How does a binder grip a surface where greasy side chains, which favor burial, lie among charged ones, which favor water? This site on a DUF3168 domain-containing protein from Bacteroides thetaiotaomicron poses that problem, mostly across strands and loops. The binder is a 117-residue nanobody.

Target sequence: MSHYEASKEIRGVLLDDASIMEAVGDNVFPLVADEGTEGDYITLQRDGFIQDTTKMGVARRDPYVYVCVVSADSQRSQDIAGLVVKALEGRYTDPEMEIRLEDDTEEYEAGKYIQVMKFLVRL

Starting nanobody: QLQLVESGGGLVQAGGSLRLSCTASGSTQDMGWFRQGPGKEREFVAVISWSGGTTYYVDSVKGRFTISRDNAKNTLYLQMNSLKSEDTAVYYCAAERITIEGFYEYWGKGTRVTVSS

Predicted starting complex, target first:
């Protein structure tokens, strides 16, 4: 599975999740949020080093996808991140894949708390 | 703009050791080392995840080089042992950073390593 396909699949899982829909609605964006977005949101980004490393001979590294939860409220950002982990982690059959949280970190930027989660997508 | 400053390069005899450092001006996600030898394309050397739990190396340095990081100091390291003349290169630190405005890759200016026989 390519990194592009992995990001698309993860976005689909999040948009289909009832708890995520209740928390952020349709505010699940590739790369950056739409200008003027209000409320909490989620962005999805691929790992650039994984793609470059593959081109340079580190064969068959499964894709990583960064999922970022952005909120002006620290607790809210953490709560939504927990919902994201619960929505994504596990084994799937359509397509066949396994998603696991590998790393996470919290950042603070421009008045917003950002939960940065790195998910490994196997197979 | 994230700034990356490499240090620790120099002249060393074959079989010797050298430790490179790279200090970032802020937090990062994955970081790595690349190198460019004389007349060659820049090549991947090693990468390390934010937590340090995942590392990858080019085959030619496995067992000789160790990548590590100290997140409290925003610093990346490359311990280079059993150096060979083919390790002669400018070594570049690279980092990725995820912001509310997007995903960004940053590169240092490099530090020169020369391995003499």
């Amino acid at each position: 599975m390519s990194h592009y396909e992995a990001s698309k699949e993860i976005r689909g899982v999040l948009l289909d999740d009832a708890s995520i829909m209740e928390a952020v609605g349709d505010n699940v964006f590739p790369l950056v949020a739409d200008e003027g977005t209000e409320g909490d949101y989620i962005t999805l980004q691929r790992d650039g080093f994984i793609q470059d490393t593959t081109k340079m001979g580190v064969a068959r590294r499964d894709p990583y996808v960064y999922v970022c939860v952005v909120s002006a409220d620290s607790q809210r950002s953490q709560d939504i991140a927990g919902l994201v982990v619960k929505a994504l982690e596990g084994r799937y059959t359509d397509p066949e894949m396994e998603i696991r949280l590998e790393d996470d970190t919290e950042e603070y930027e421009a008045g917003k708390y950002i939960q940065v989660m790195k998910f490994l997508v196997r197979l | 703009q994230l700034q990356l400053v490499e240090s620790g390069g120099g002249l060393v005899q074959a079989g010797g050791s050298l430790r490179l450092s790279c200090t970032a001006s802020g937090s990062t996600q994955d970081m790595g080392w690349f190198r460019q030898g004389p007349g060659k394309e820049r090549e991947f050397v090693a990468v390390i995840s934010w937590s340090g739990g995942t590392t990858y190396y080019v085959d030619s340095v496995k067992g000789r080089f160790t990548i590590s990081r100290d997140n409290a100091k925003n610093t990346l390291y490359l311990q280079m042992n059993s150096l060979k003349s083919e390790d002669t290169a400018v070594y570049y630190c690279a980092a990725e950073r995820i912001t509310i405005e997007g995903f960004y890759e940053y590169w240092g200016k490099g530090t020169r390593v020369t391995v003499s026989s």

All structures and changes in binding described here are computed predictions, not laboratory measurements. Residues are numbered sequentially along each chain, not by an antibody scheme. Each mutant is made from the running best, initially the starting nanobody, and compared with it.

Problem: Binder Met31 only grazes target Phe49. Is M31S predicted to help binding, hurt it, or be neutral?

Solution: It hurts, and Met31 stays. The mutant cannot be placed reliably on the target. So faint a contact hardly explains the loss, but methionine may support the nanobody's own loop in a way that little serine cannot.

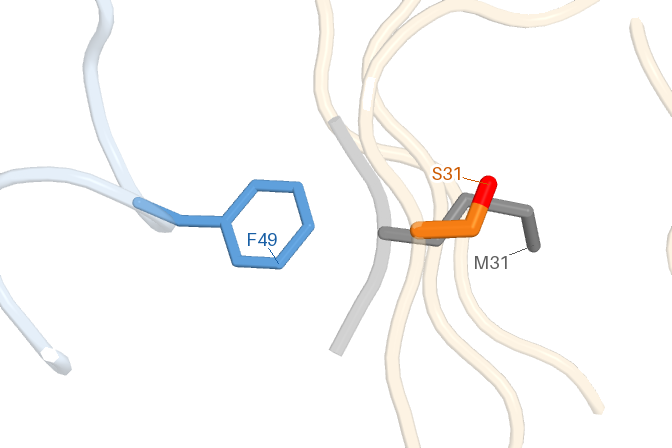
M31S near target Phe49, with the old side chain gray, the new one orange and the target's residues blue. Dashes in these pictures mark polar contacts in a single prediction; only those that persist from model to model count as bonds in the text.

Problem: Binder Gln29 rests against target Tyr66 and Val116. Is predicted binding worse or better with Q29H?

Solution: Far worse, so Gln29 stays. No dependable binding geometry emerges. A rigid histidine ring probably cannot follow the path that glutamine's flexible chain takes across these strands.

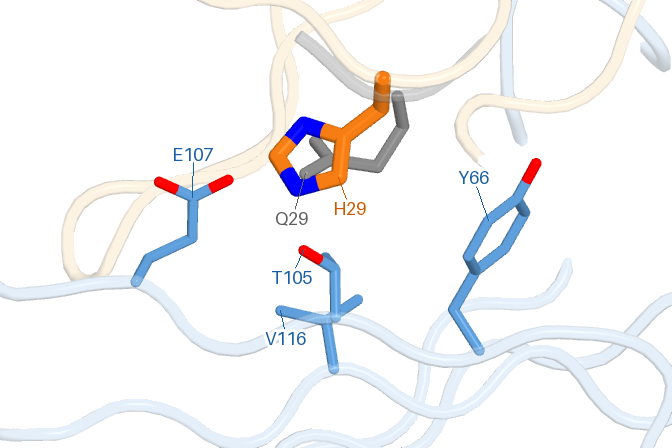
Q29H with target Tyr66, Thr105, Glu107 and Val116.

Problem: Binder Glu105 sits near target Asp52, another negative charge. What does E105D do to the predicted affinity?

Solution: It lowers it sharply, and Glu105 stays. The nanobody's placement becomes uncertain. Aspartate keeps the charge on a shorter tether, which may leave it less freedom to avoid repulsion.

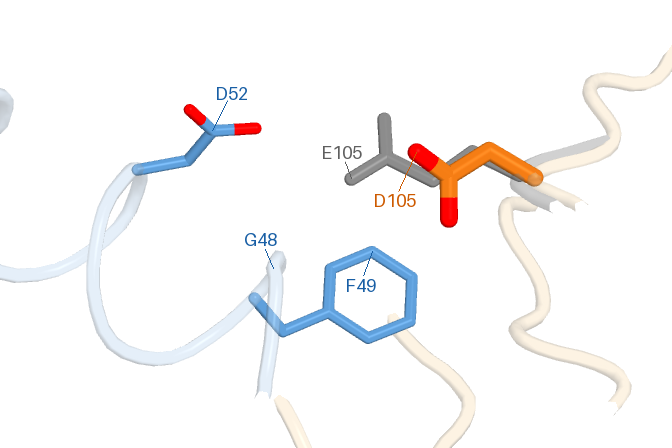
E105D laid onto the earlier design's pose, beside target Gly48, Phe49 and Asp52.

Problem: Binder Ile100 lies against target Glu109 and Ile114, and binder Phe103 against target Gly48. Rate I100T+F103W for predicted binding: helps, hurts, or neutral?

Solution: It hurts badly, and neither substitution is kept. The complex is too uncertain to read contacts from. Threonine may give up useful nonpolar surface, or tryptophan may be too bulky, but their effects cannot be separated.

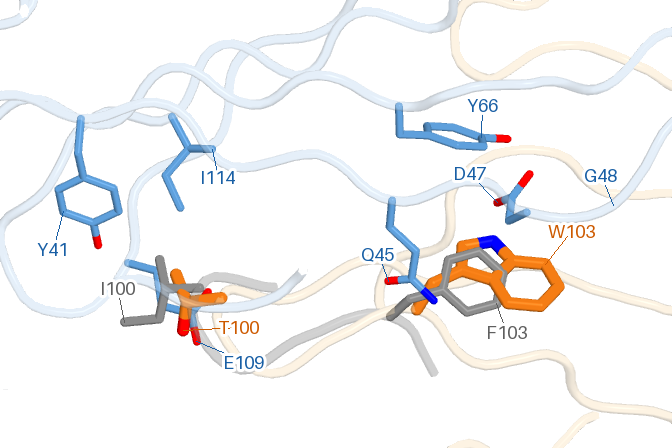
I100T+F103W with target residues including Gly48, Tyr66, Glu109 and Ile114.

Problem: Binder Ser51 forms a hydrogen bond with target Asp103. Is binding expected to be worse or better with S51F?

Solution: Worse, so Ser51 stays. The mutant has no trustworthy position on the target. The likely reason is that phenylalanine removes the hydroxyl donor and puts a large nonpolar ring beside a carboxylate.

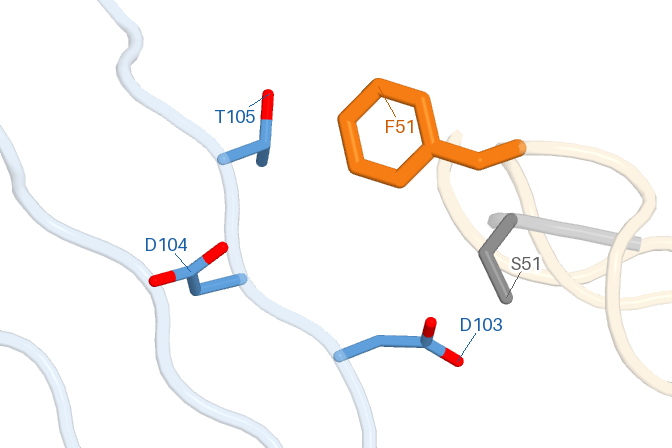
S51F with target Asp103, Asp104 and Thr105.

Problem: Binder Ile100 contacts target Glu109 and Ile114. What does I100L do to the modelled affinity?

Solution: It raises it, and this mutant becomes the running best. Leu100 keeps both partners, reaches target Val70 and Lys112, and makes a backbone hydrogen bond to Glu109, although binder Tyr56 loses touch with target Val58. Moving the branch one carbon outward probably lets the same nonpolar bulk settle more fully into this patch.

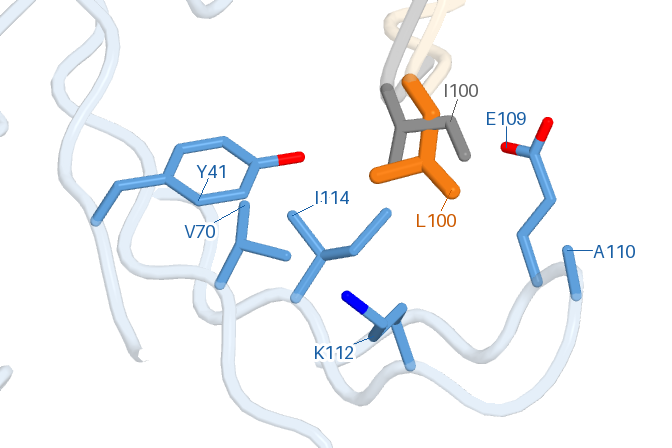
I100L with target residues including Val70, Glu109, Lys112 and Ile114.

Problem: Binder Trp50 leans on target Thr105, while binder Phe103 now meets target Gln45, Gly48 and Tyr66. Is W50H+F103L predicted to help, hurt, or be neutral?

Solution: It helps greatly, and both substitutions join Leu100 in the running best. His50 still meets Thr105 and adds a backbone hydrogen bond to target Asp103. Leu103 retains only the Tyr66 contact, and binder Arg97 gains a salt bridge to target Glu107. Smaller side chains may let the loops seat better, though neither substitution can be credited alone.

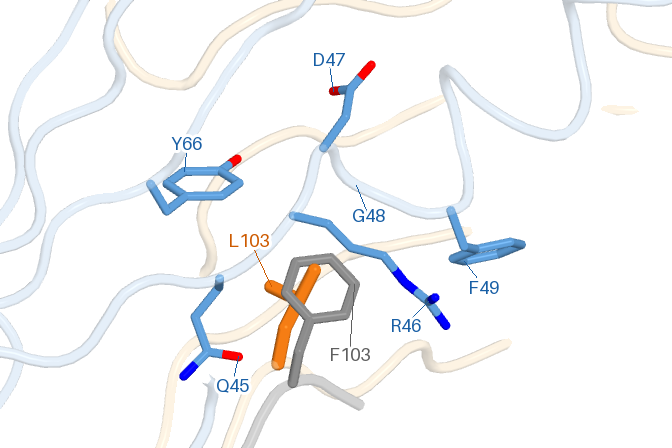
F103L with target residues including Gln45, Gly48 and Tyr66.

Problem: Binder Tyr56 lies against target Arg61. Is computed binding worse or better with Y56W?

Solution: Neither; it is about the same, and Tyr56 stays. Trp56 gives up Arg61 and merely brushes target Val58. This suggests that the arginine contact matters little, at least when another aromatic ring fills the position.

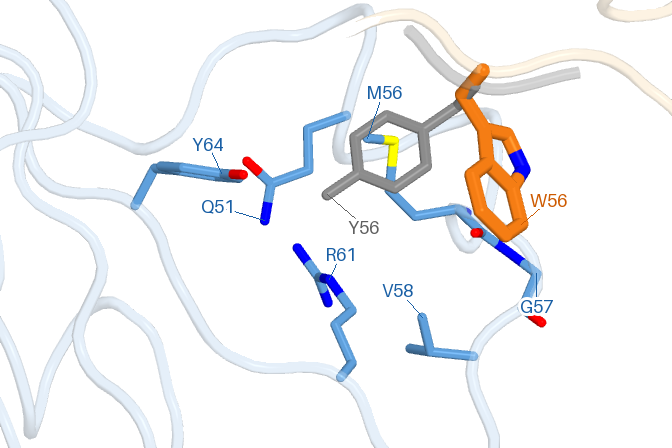
Y56W with target residues including Val58, Arg61 and Tyr64.

Problem: In the running best, binder Glu105 touches target Phe49 and hydrogen-bonds to its backbone. What does E105Q do to the predicted affinity?

Solution: Nothing meaningful, so Glu105 stays. Gln105 keeps the Phe49 contact without the hydrogen bond. Binder Tyr56 picks up target Ile50, while binder Phe34 loses target Thr53. Since glutamine is tolerated and aspartate is not, length seems to matter more here than charge.

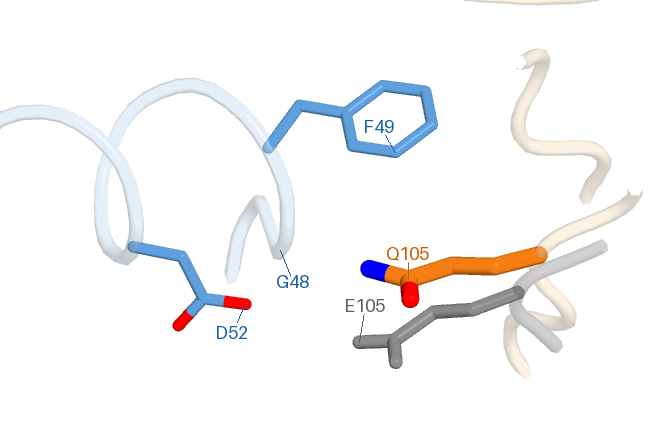
E105Q with target Gly48, Phe49 and Asp52.

Problem: Binder Leu103 sits against target Tyr66. Rate L103D for modelled binding: helps, hurts, or neutral?

Solution: It hurts severely, and Leu103 stays. No reliable arrangement of the complex is found. Burying a carboxylate against an aromatic ring, near target Asp47, would probably strip away its water with little in return.

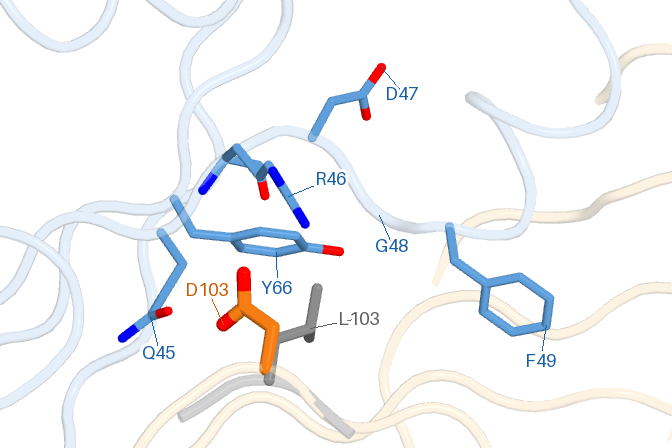
L103D laid onto the earlier design's pose, with target residues including Arg46, Asp47 and Tyr66.

Problem: Binder Thr28 makes only glancing contact with target Glu107. Is predicted binding worse or better with T28N?

Solution: Better, and Asn28 enters the running best. It just skims target Thr105 and Glu107. Farther away, binder Leu103 gains packing and a backbone hydrogen bond with target Arg46, while binder Phe34 loses target Thr53. The local contacts explain little, so the benefit may come from a shift in how the loops sit.

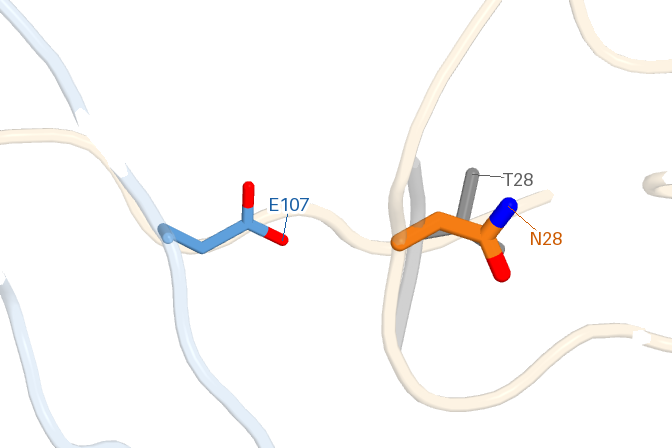
T28N with target Glu107.

Problem: Binder Glu96 lies along target Gly48 and Phe49, hydrogen-bonding to the Phe49 backbone and to target Tyr66. What does E96Y do to the expected affinity?

Solution: It lowers it greatly, and Glu96 stays. Tyr96 contacts target Gly48, Phe49 and Ile50 and bonds to the backbone of the first two. However, the Tyr66 bond is gone, as is the bond from binder Leu103 to target Arg46. Glutamate seems to bridge loop and strand in a way that extra packing cannot replace.

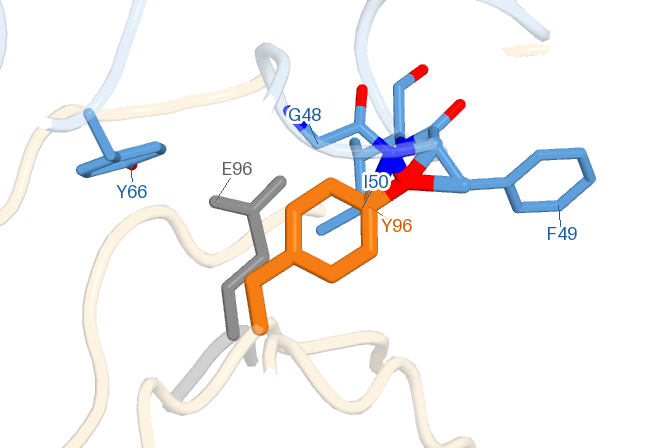
E96Y with target Gly48, Phe49, Ile50 and Tyr66.

Problem: Binder Asn28 lightly touches target Thr105 and Glu107. Binder His50 rests on Thr105 and makes a backbone hydrogen bond to target Asp103. Is N28D+H50N predicted to help, hurt, or be neutral?

Solution: It hurts, and neither substitution is kept. Asn50 preserves the histidine's contacts, Asp28 grazes only Glu107, and binder Phe44 loses target Met56. A new negative charge near Glu107 is a plausible cause, but the change at position 50 may also contribute.

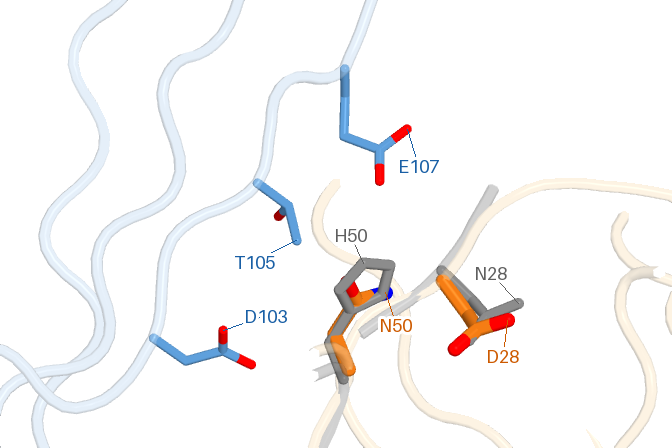
N28D+H50N with target Asp103, Thr105 and Glu107.

Problem: Binder Ala95 scarcely reaches target Phe49, while binder Glu96 contacts target Gly48 and Phe49 and bonds to the Phe49 backbone and Tyr66. Is modelled binding worse or better with A95M+E96N?

Solution: Worse, so the running best is unchanged. Met95 still only brushes Phe49, and Asn96 touches it but makes neither hydrogen bond. Binder Leu103 loses its hold on target Arg46. Binder Asp30 gains contact with Phe49 and a bond to Tyr66, but also approaches the like charge of target Asp47. Losing the glutamate's bridge would fit the E96Y result, although methionine may share the blame.

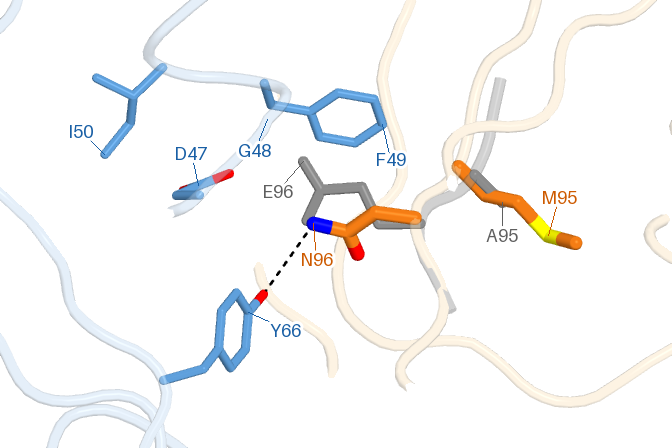
A95M+E96N with target residues including Asp47, Phe49 and Tyr66.

Problem: Binder Asn28 sits at the fringe of target Thr105 and Glu107. What does N28L do to the computed affinity?

Solution: It lowers it steeply, and Asn28 stays. Leu28 finds no lasting partner on the target. The salt bridge from binder Arg97 to Glu107 disappears, along with the contacts between binder Leu103 and target Arg46. A nonpolar residue here may disturb the loop arrangement that a neutral, polar one supports.

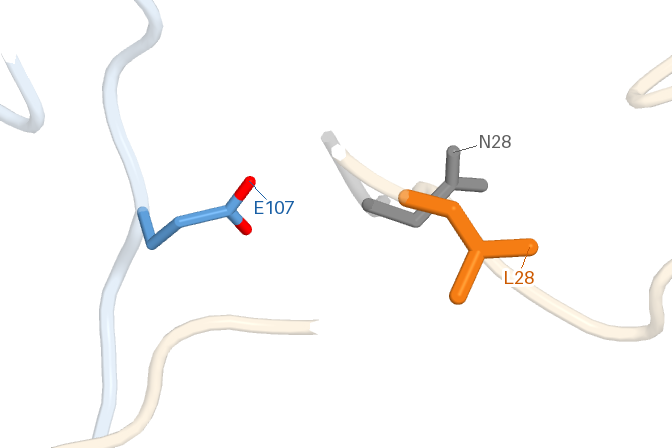
N28L with target Glu107.

Problem: Binder Val47, in the framework, nestles against target Ile50. Rate V47F for predicted binding: helps, hurts, or neutral?

Solution: It hurts greatly, and Val47 stays. Phe47 touches target Ile50 and Gln51, and binder Asp30 gains a hydrogen bond to target Tyr66. Yet binder Phe44 and Tyr56 lose target Met56 and Arg61, respectively, and binder Leu103 loses its bond to target Arg46. The larger ring probably wedges the neighboring surfaces apart.

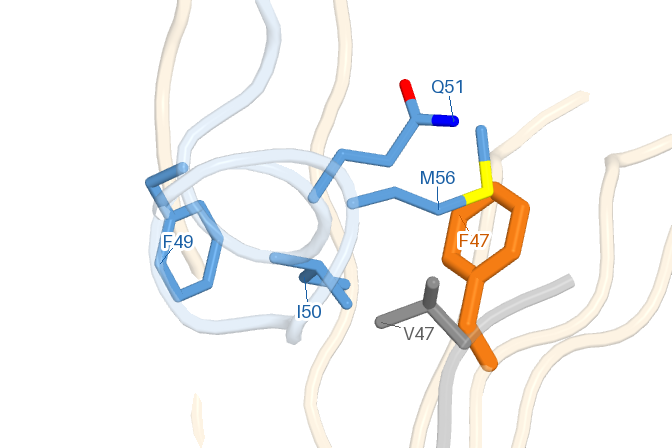
V47F with target Phe49, Ile50, Gln51 and Met56.

The best design overall carries T28N+W50H+I100L+F103L. It is predicted to bind far better than the starting nanobody, and its interface is modelled with confidence.

Final sequence: QLQLVESGGGLVQAGGSLRLSCTASGSNQDMGWFRQGPGKEREFVAVISHSGGTTYYVDSVKGRFTISRDNAKNTLYLQMNSLKSEDTAVYYCAAERITLEGLYEYWGKGTRVTVSS

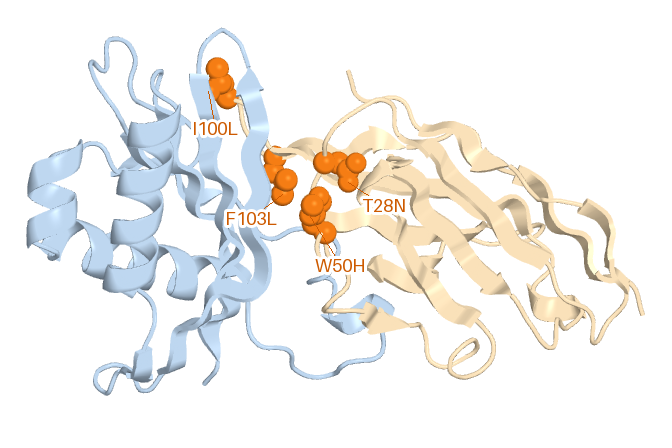
The final complex, with the target pale blue, the binder pale orange and the side chains of T28N+W50H+I100L+F103L as orange spheres.

The predictions favor a binder that covers this target's nonpolar patches with closely fitting side chains. On the strands, binder Ile98 and Leu103 meet target Tyr66, and binder Leu100 spans target Val70 and Ile114. On the adjacent loop, binder Phe34, Ala94 and Glu105 gather around target Phe49, while compact Val47 meets target Ile50.

They also favor polar partners of suitable reach. Binder Glu96 links the target's Phe49 backbone to Tyr66, and binder Gln29 bonds to target Thr105 and Glu107. Binder His50 and Ser51 engage target Asp103, while binder Arg97 and Asp30 pair with target Glu107 and Lys118, respectively. Asparagine is preferred at binder position 28 and methionine at 31, despite their faint contacts. Position 56 accepts tyrosine or tryptophan, and 105 accepts glutamate or glutamine.

In the binder, the predictions argue against rings at 29, 47, 51 and 96, shortened side chains at 31 and 105, leucine at 28, and a negative charge at 103.